Designing a minibinder against a TDG/mug DNA glycosylase

A surface made largely of loops poses an awkward chemical problem. Its backbone groups and polar side chains are already well served by water, so a binder must replace the hydrogen bonds it displaces while covering whatever nonpolar surface is available. The site here is of this kind, with a few leucines among polar and charged loops. It belongs to a TDG/mug DNA glycosylase family protein from Eubacteriales, and the binder is a 67-residue miniprotein.

Target sequence: MYSSKSESNKPLPDIIKEDLDVLFIGYNPGLKSAQEGHHYAGKSNRFWKLLYDAGLTPRKLHPYEDRELLHYGYGSTNIIDRETKSAAELTDEEYEVGREKLKGLLRKYHPKIACYVGIGVYQRFAKKKEIKPGLQSNSIVEGVLDYVCSSSSGLNRIPIDEQINCFKGVLELLKNLK

Starting binder sequence: SIEELTRINIELSLAIQQVYRELRKNAKNLSPATRRQLEQRLRQLRQQYSEFADIVDEAERERRRRQ

Every structure and outcome described here is computed, and none is measured. Each variant carries one swap and is compared with the parent, meaning the best design up to that point.

Variant 1. The swap I16L alters a residue on the binder's first helix that rests against the target's E142 and G143. The variant is a poorer predicted binder than the parent, and its placement on the target is uncertain. Leucine is the same size as isoleucine but branches one carbon farther from the backbone, so the fit against this loop may depend on shape as well as hydrophobicity.

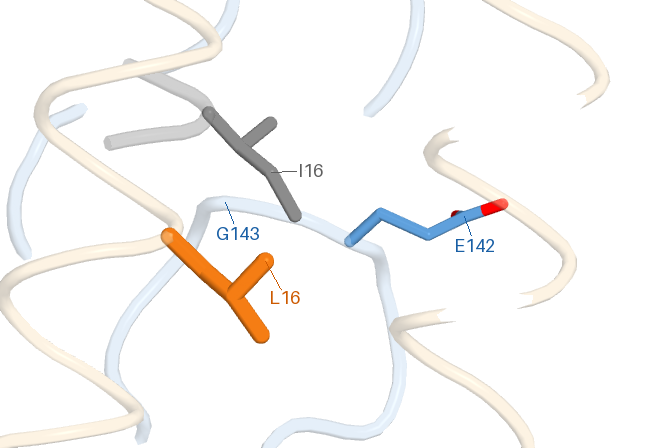
The I16L swap beside target E142 and G143, with the old side chain in gray, the new one in orange and target residues in blue. Throughout, dashed lines are the polar contacts of just the one model drawn; a bond that most other predictions lack is treated as absent in the text.

Variant 2. On the binder's second helix, E60 forms a hydrogen bond with target S137, and E60D shortens it by one carbon. Predicted binding is weaker, and no reliable binding arrangement emerges. The charge is unchanged, which suggests that aspartate lacks the reach of glutamate, or that it supports the helix less well.

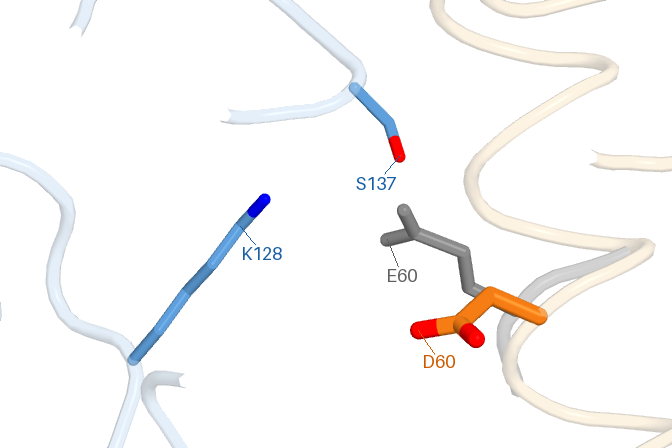
E60D laid onto the parent's pose, with target K128 and S137.

Variant 3. R21E reverses the charge of a first-helix residue that only grazes target D19 and K112. This variant scores below the parent and cannot be placed with confidence. Repulsion from D19 is conceivable, although K112 should welcome an acid, so the slight original contacts do not settle the cause.

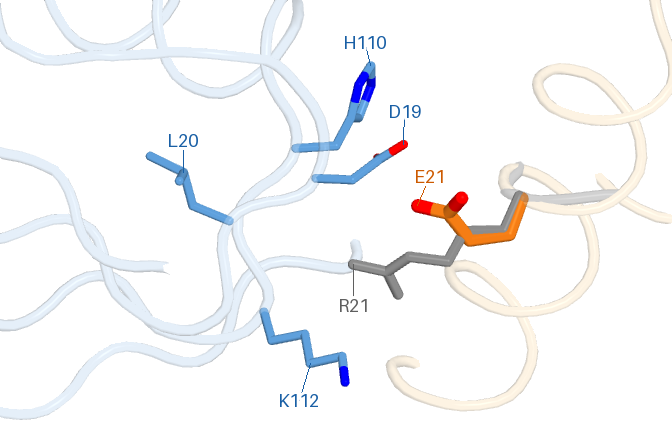
R21E laid onto the parent's pose, with target D19, L20, H110 and K112.

Variant 4. R21F puts an aromatic ring at the same position, where arginine skims D19 and K112. The result is a poorer predicted binder with no dependable pose. Since both an acid and a nonpolar ring fall short, this charged edge of the site may prefer a long, flexible, basic side chain.

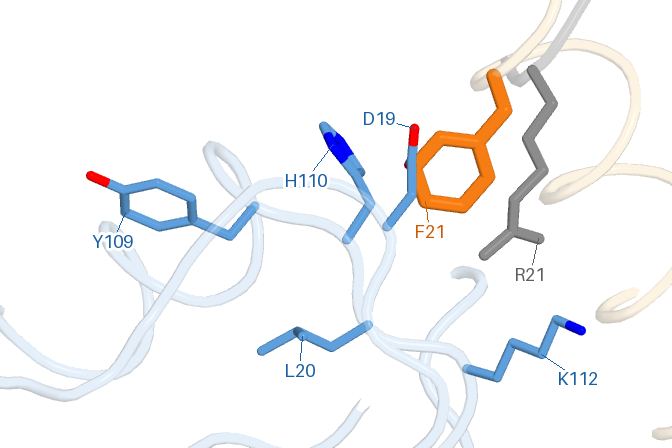
R21F laid onto the parent's pose, with target D19, L20, Y109, H110 and K112.

Variant 5. The binder's I10, on the first helix, nestles against target L135 and L145, and the swap is I10L. Predicted binding weakens, leaving the geometry of the complex unresolved. As at position 16, moving a branch may be enough to spoil a close nonpolar fit.

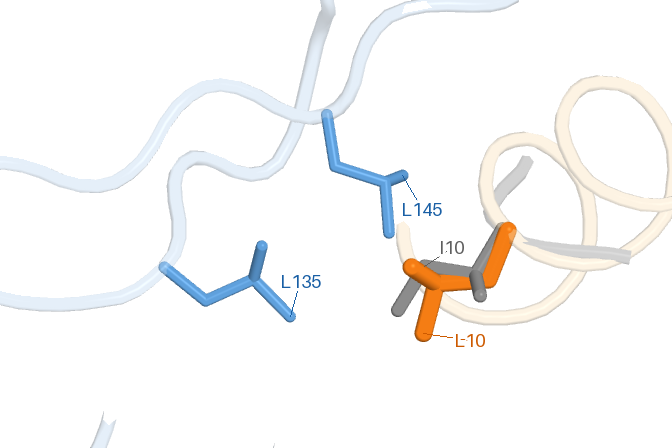
I10L beside target L135 and L145.

Variant 6. E60M replaces the glutamate that bonds to target S137 with an uncharged side chain of similar length. The variant scores below the parent, and where it would sit is unclear. Methionine has the reach but is a poor hydrogen-bond acceptor, so length alone appears insufficient.

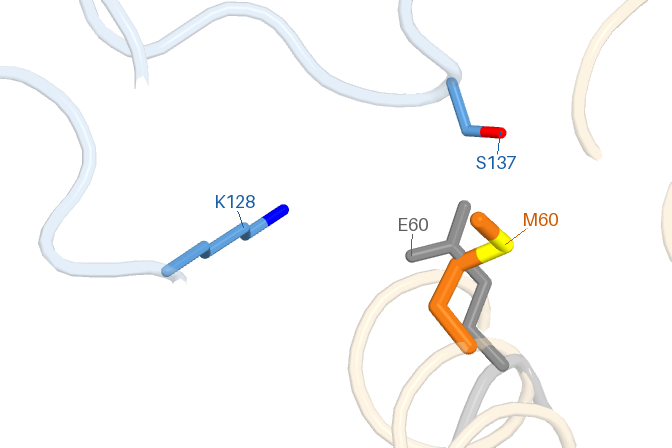
E60M laid onto the parent's pose, with target K128 and S137.

Variant 7. With E60K, the same partner of target S137 becomes positively charged. Predicted binding is again weaker, with no trustworthy pose. Lysine cannot accept the hydrogen bond and could be repelled by the target's nearby K128. Taken together, the swaps at position 60 suggest a need for both a carboxylate and the length to deliver it.

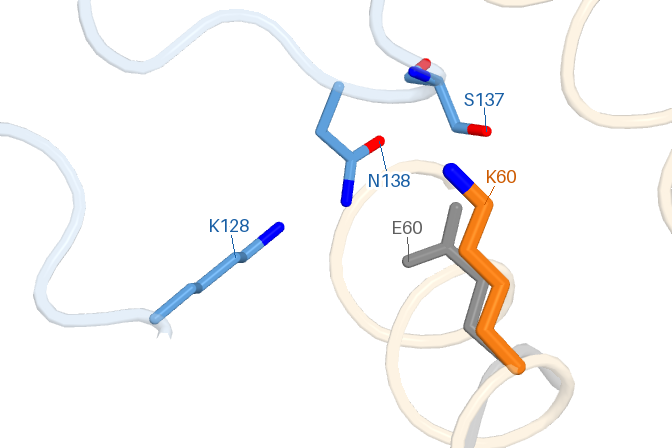
E60K laid onto the parent's pose, with target K128, S137 and N138.

Variant 8. L5H changes a leucine near the start of the first helix that has no consistent contact with the target. The variant is a far better predicted binder and becomes the parent. H5 itself only brushes target S137. Elsewhere, the binder's Y49 gains a further hydrogen bond to S139 and its F52 settles against N138, while its Q17 stops lying against G143. A polar ring may suit this serine-bearing loop better than leucine, perhaps helping the binder seat, but so light a touch does not explain so large a gain.

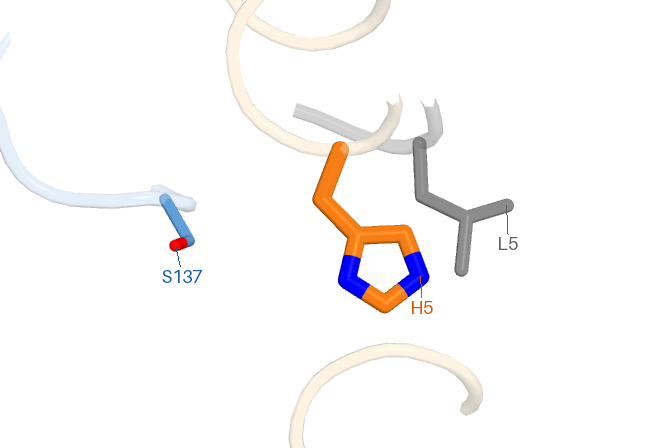
L5H beside target S137.

Variant 9. Next along the helix, T6 lies against target L135 in the new parent, and T6L makes it larger and fully nonpolar. Predicted binding is much stronger, so this swap is carried forward with H5. L6 keeps the contact with L135. The binder's I10 now reaches L173, its A53 lies against N138 and its V56 meets S137, although its N9 loses some contact with N138. Leucine probably covers the target's leucine better than threonine does, and its greater preference for helices may also help.

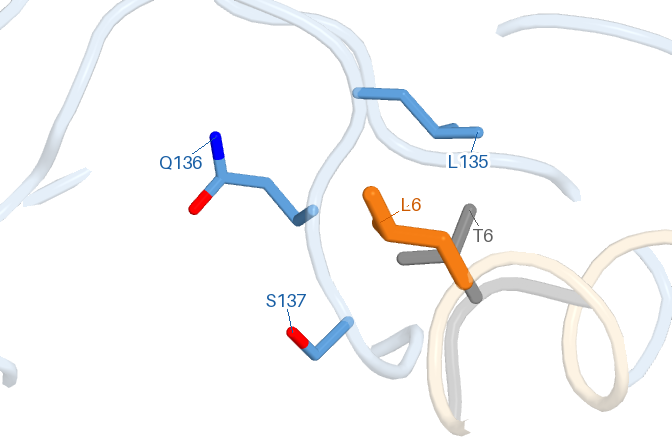
T6L beside target L135, Q136 and S137.

Variant 10. R46K exchanges one basic residue for another on the second helix, where arginine makes only glancing contact with target H110 and E142. Predicted binding is essentially unchanged, and the parent is kept. K46 rests against E142, but this brings no evident benefit. Either long, positive side chain seems acceptable at this margin.

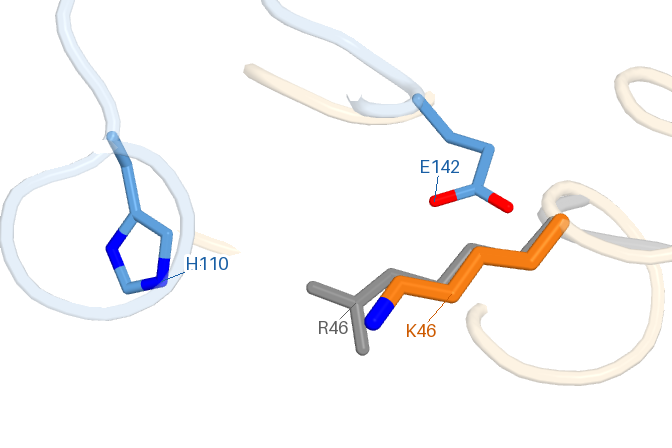
R46K beside target H110 and E142.

Variant 11. Q44E adds a negative charge at a second-helix position with no regular target partner. The variant scores level with the parent and is not adopted. E44 also stays clear of the target, which probably explains why the charge matters so little.

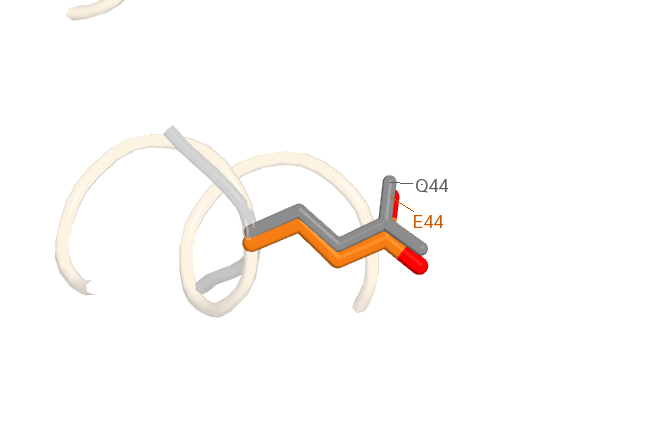
Q44E, with no target residue close enough to be drawn.

Variant 12. In the parent, R24 on the first helix lies against target D19 and forms a salt bridge with it. R24K, which keeps the positive charge, gives a far poorer predicted binder. The binder shifts on the target, K24 pairs with E142 instead, and the binder's Y49 no longer nestles against S139. Arginine's longer reach and broad guanidinium group may be what holds this end of the helix at D19. A salt bridge formed somewhere else evidently does not compensate.

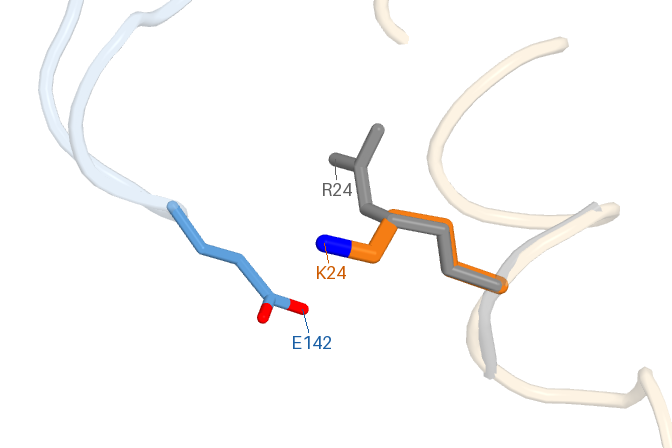
R24K with target E142, the parent binder laid onto the new pose.

Variant 13. Q67N shortens the binder's last residue, which lies in a loop and makes no lasting contact with the target. The variant is neither a better nor a poorer predicted binder to any clear degree, so Q67 stays. N67 is equally unengaged, as might be expected of a free chain end.

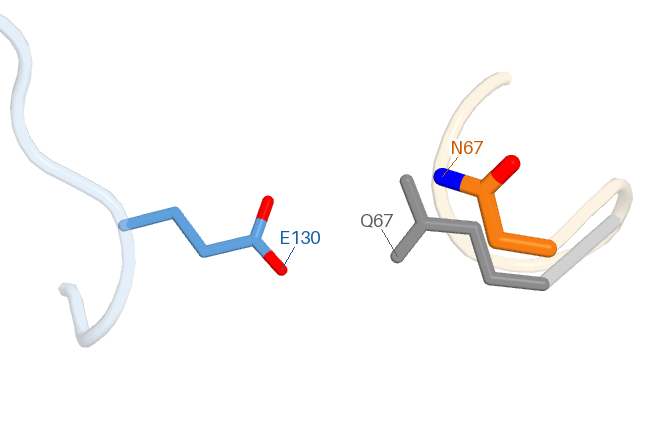
Q67N, with target E130 nearby.

Variant 14. V56R places a long, charged side chain on the second helix, where valine fits against target S137 and N138. Predicted binding is weaker. R56 keeps only faint contact with those residues, while the binder's H5 moves against S137 and forms hydrogen bonds to its backbone and to N138. Meanwhile, the binder loses the close fit of N9 with S137 and of F52 with N138, along with the salt bridge that E60 makes with K128 in the parent. Arginine seems too large to sit as valine does, and the new hydrogen bonds do not make up for the disruption.

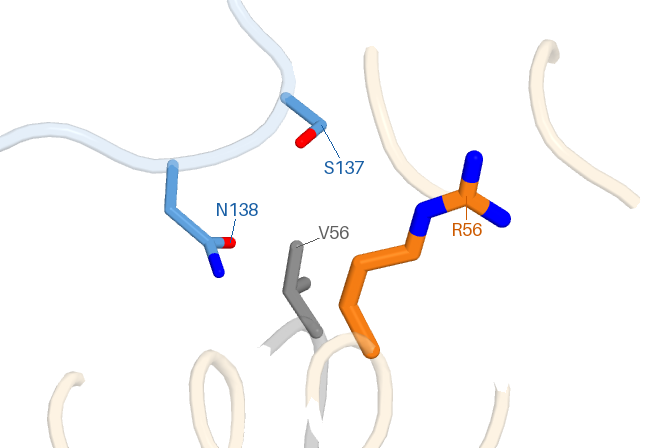
V56R beside target S137 and N138.

Variant 15. V56F substitutes a nonpolar ring for the same valine against target S137 and N138. The variant scores far below the parent. The binder adopts a different pose, in which F56 has no persistent target contact. With both a charged and a nonpolar replacement faring worse, bulk is the likely shared problem, and a rigid ring may be harder to accommodate than a flexible chain.

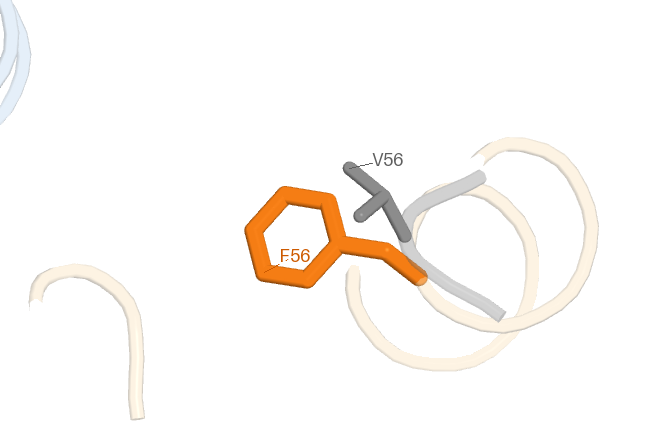
V56F with the parent binder laid onto the new pose and no target residue close enough to be drawn.

Variant 16. The binder's Y20, on the first helix, both leans against target H110 and forms a hydrogen bond with it. After the swap Y20W, predicted binding is much weaker and no convincing pose is found. Tryptophan remains aromatic but is larger and lacks the hydroxyl, so crowding, loss of the hydrogen bond or both could be responsible.

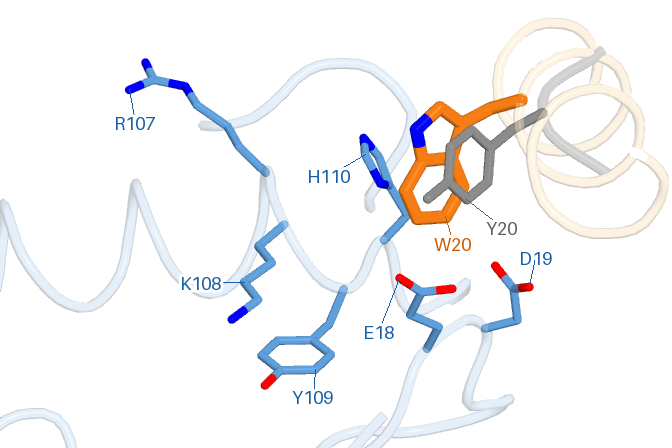
Y20W laid onto the parent's pose, with target E18, D19, R107, K108, Y109 and H110.

The best design overall is variant 9, which carries L5H and T6L. It is a far better predicted binder than the starting design, and its interface is modelled with confidence.

Final binder sequence: SIEEHLRINIELSLAIQQVYRELRKNAKNLSPATRRQLEQRLRQLRQQYSEFADIVDEAERERRRRQ

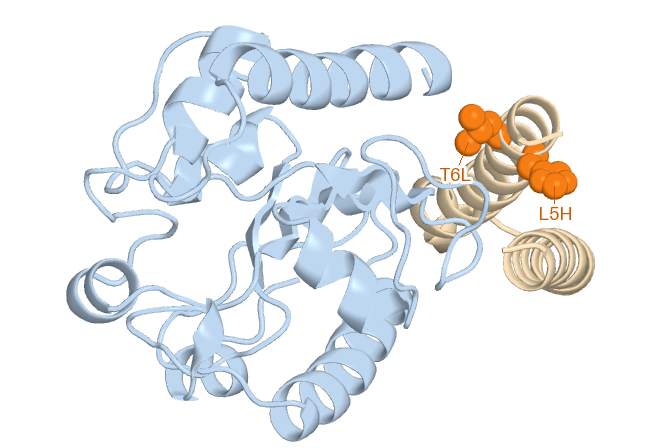
The final complex, with the target in pale blue, the binder in pale orange and the side chains that differ from the start as orange spheres.

The predictions favor a binder whose first helix covers the target's leucines with well-fitted aliphatic side chains: L6 against L135, I10 against L135 and L173, and L14 against L177. Farther along, the binder's I16 fits E142 and G143, its Y20 offers a ring and a hydrogen bond to H110, and its R24 reaches D19. Histidine is preferred to leucine at binder position 5, and arginine to glutamate or phenylalanine at 21, though neither preference is well explained by contacts.

The target's loops appear to want hydrogen-bond partners and a compact surface. The binder's N9 bonds to the backbone of Q136 and S137, and its Q17 to the backbone of K112 and G143. From the second helix, Y49 bonds to S139, D57 bonds to N138, and F52, A53 and V56 gather around N138, while E60 pairs with K128. Several of these residues were never swapped, so their roles rest on the modelled structure alone. Binder positions 44, 46 and 67 tolerate the mild changes tried. The predictions argue against bulk at 56, against shortening or removing the acid at 60, and against assuming that similar residues are interchangeable, whether leucine for isoleucine at 10 and 16, tryptophan for tyrosine at 20, or lysine for arginine at 24.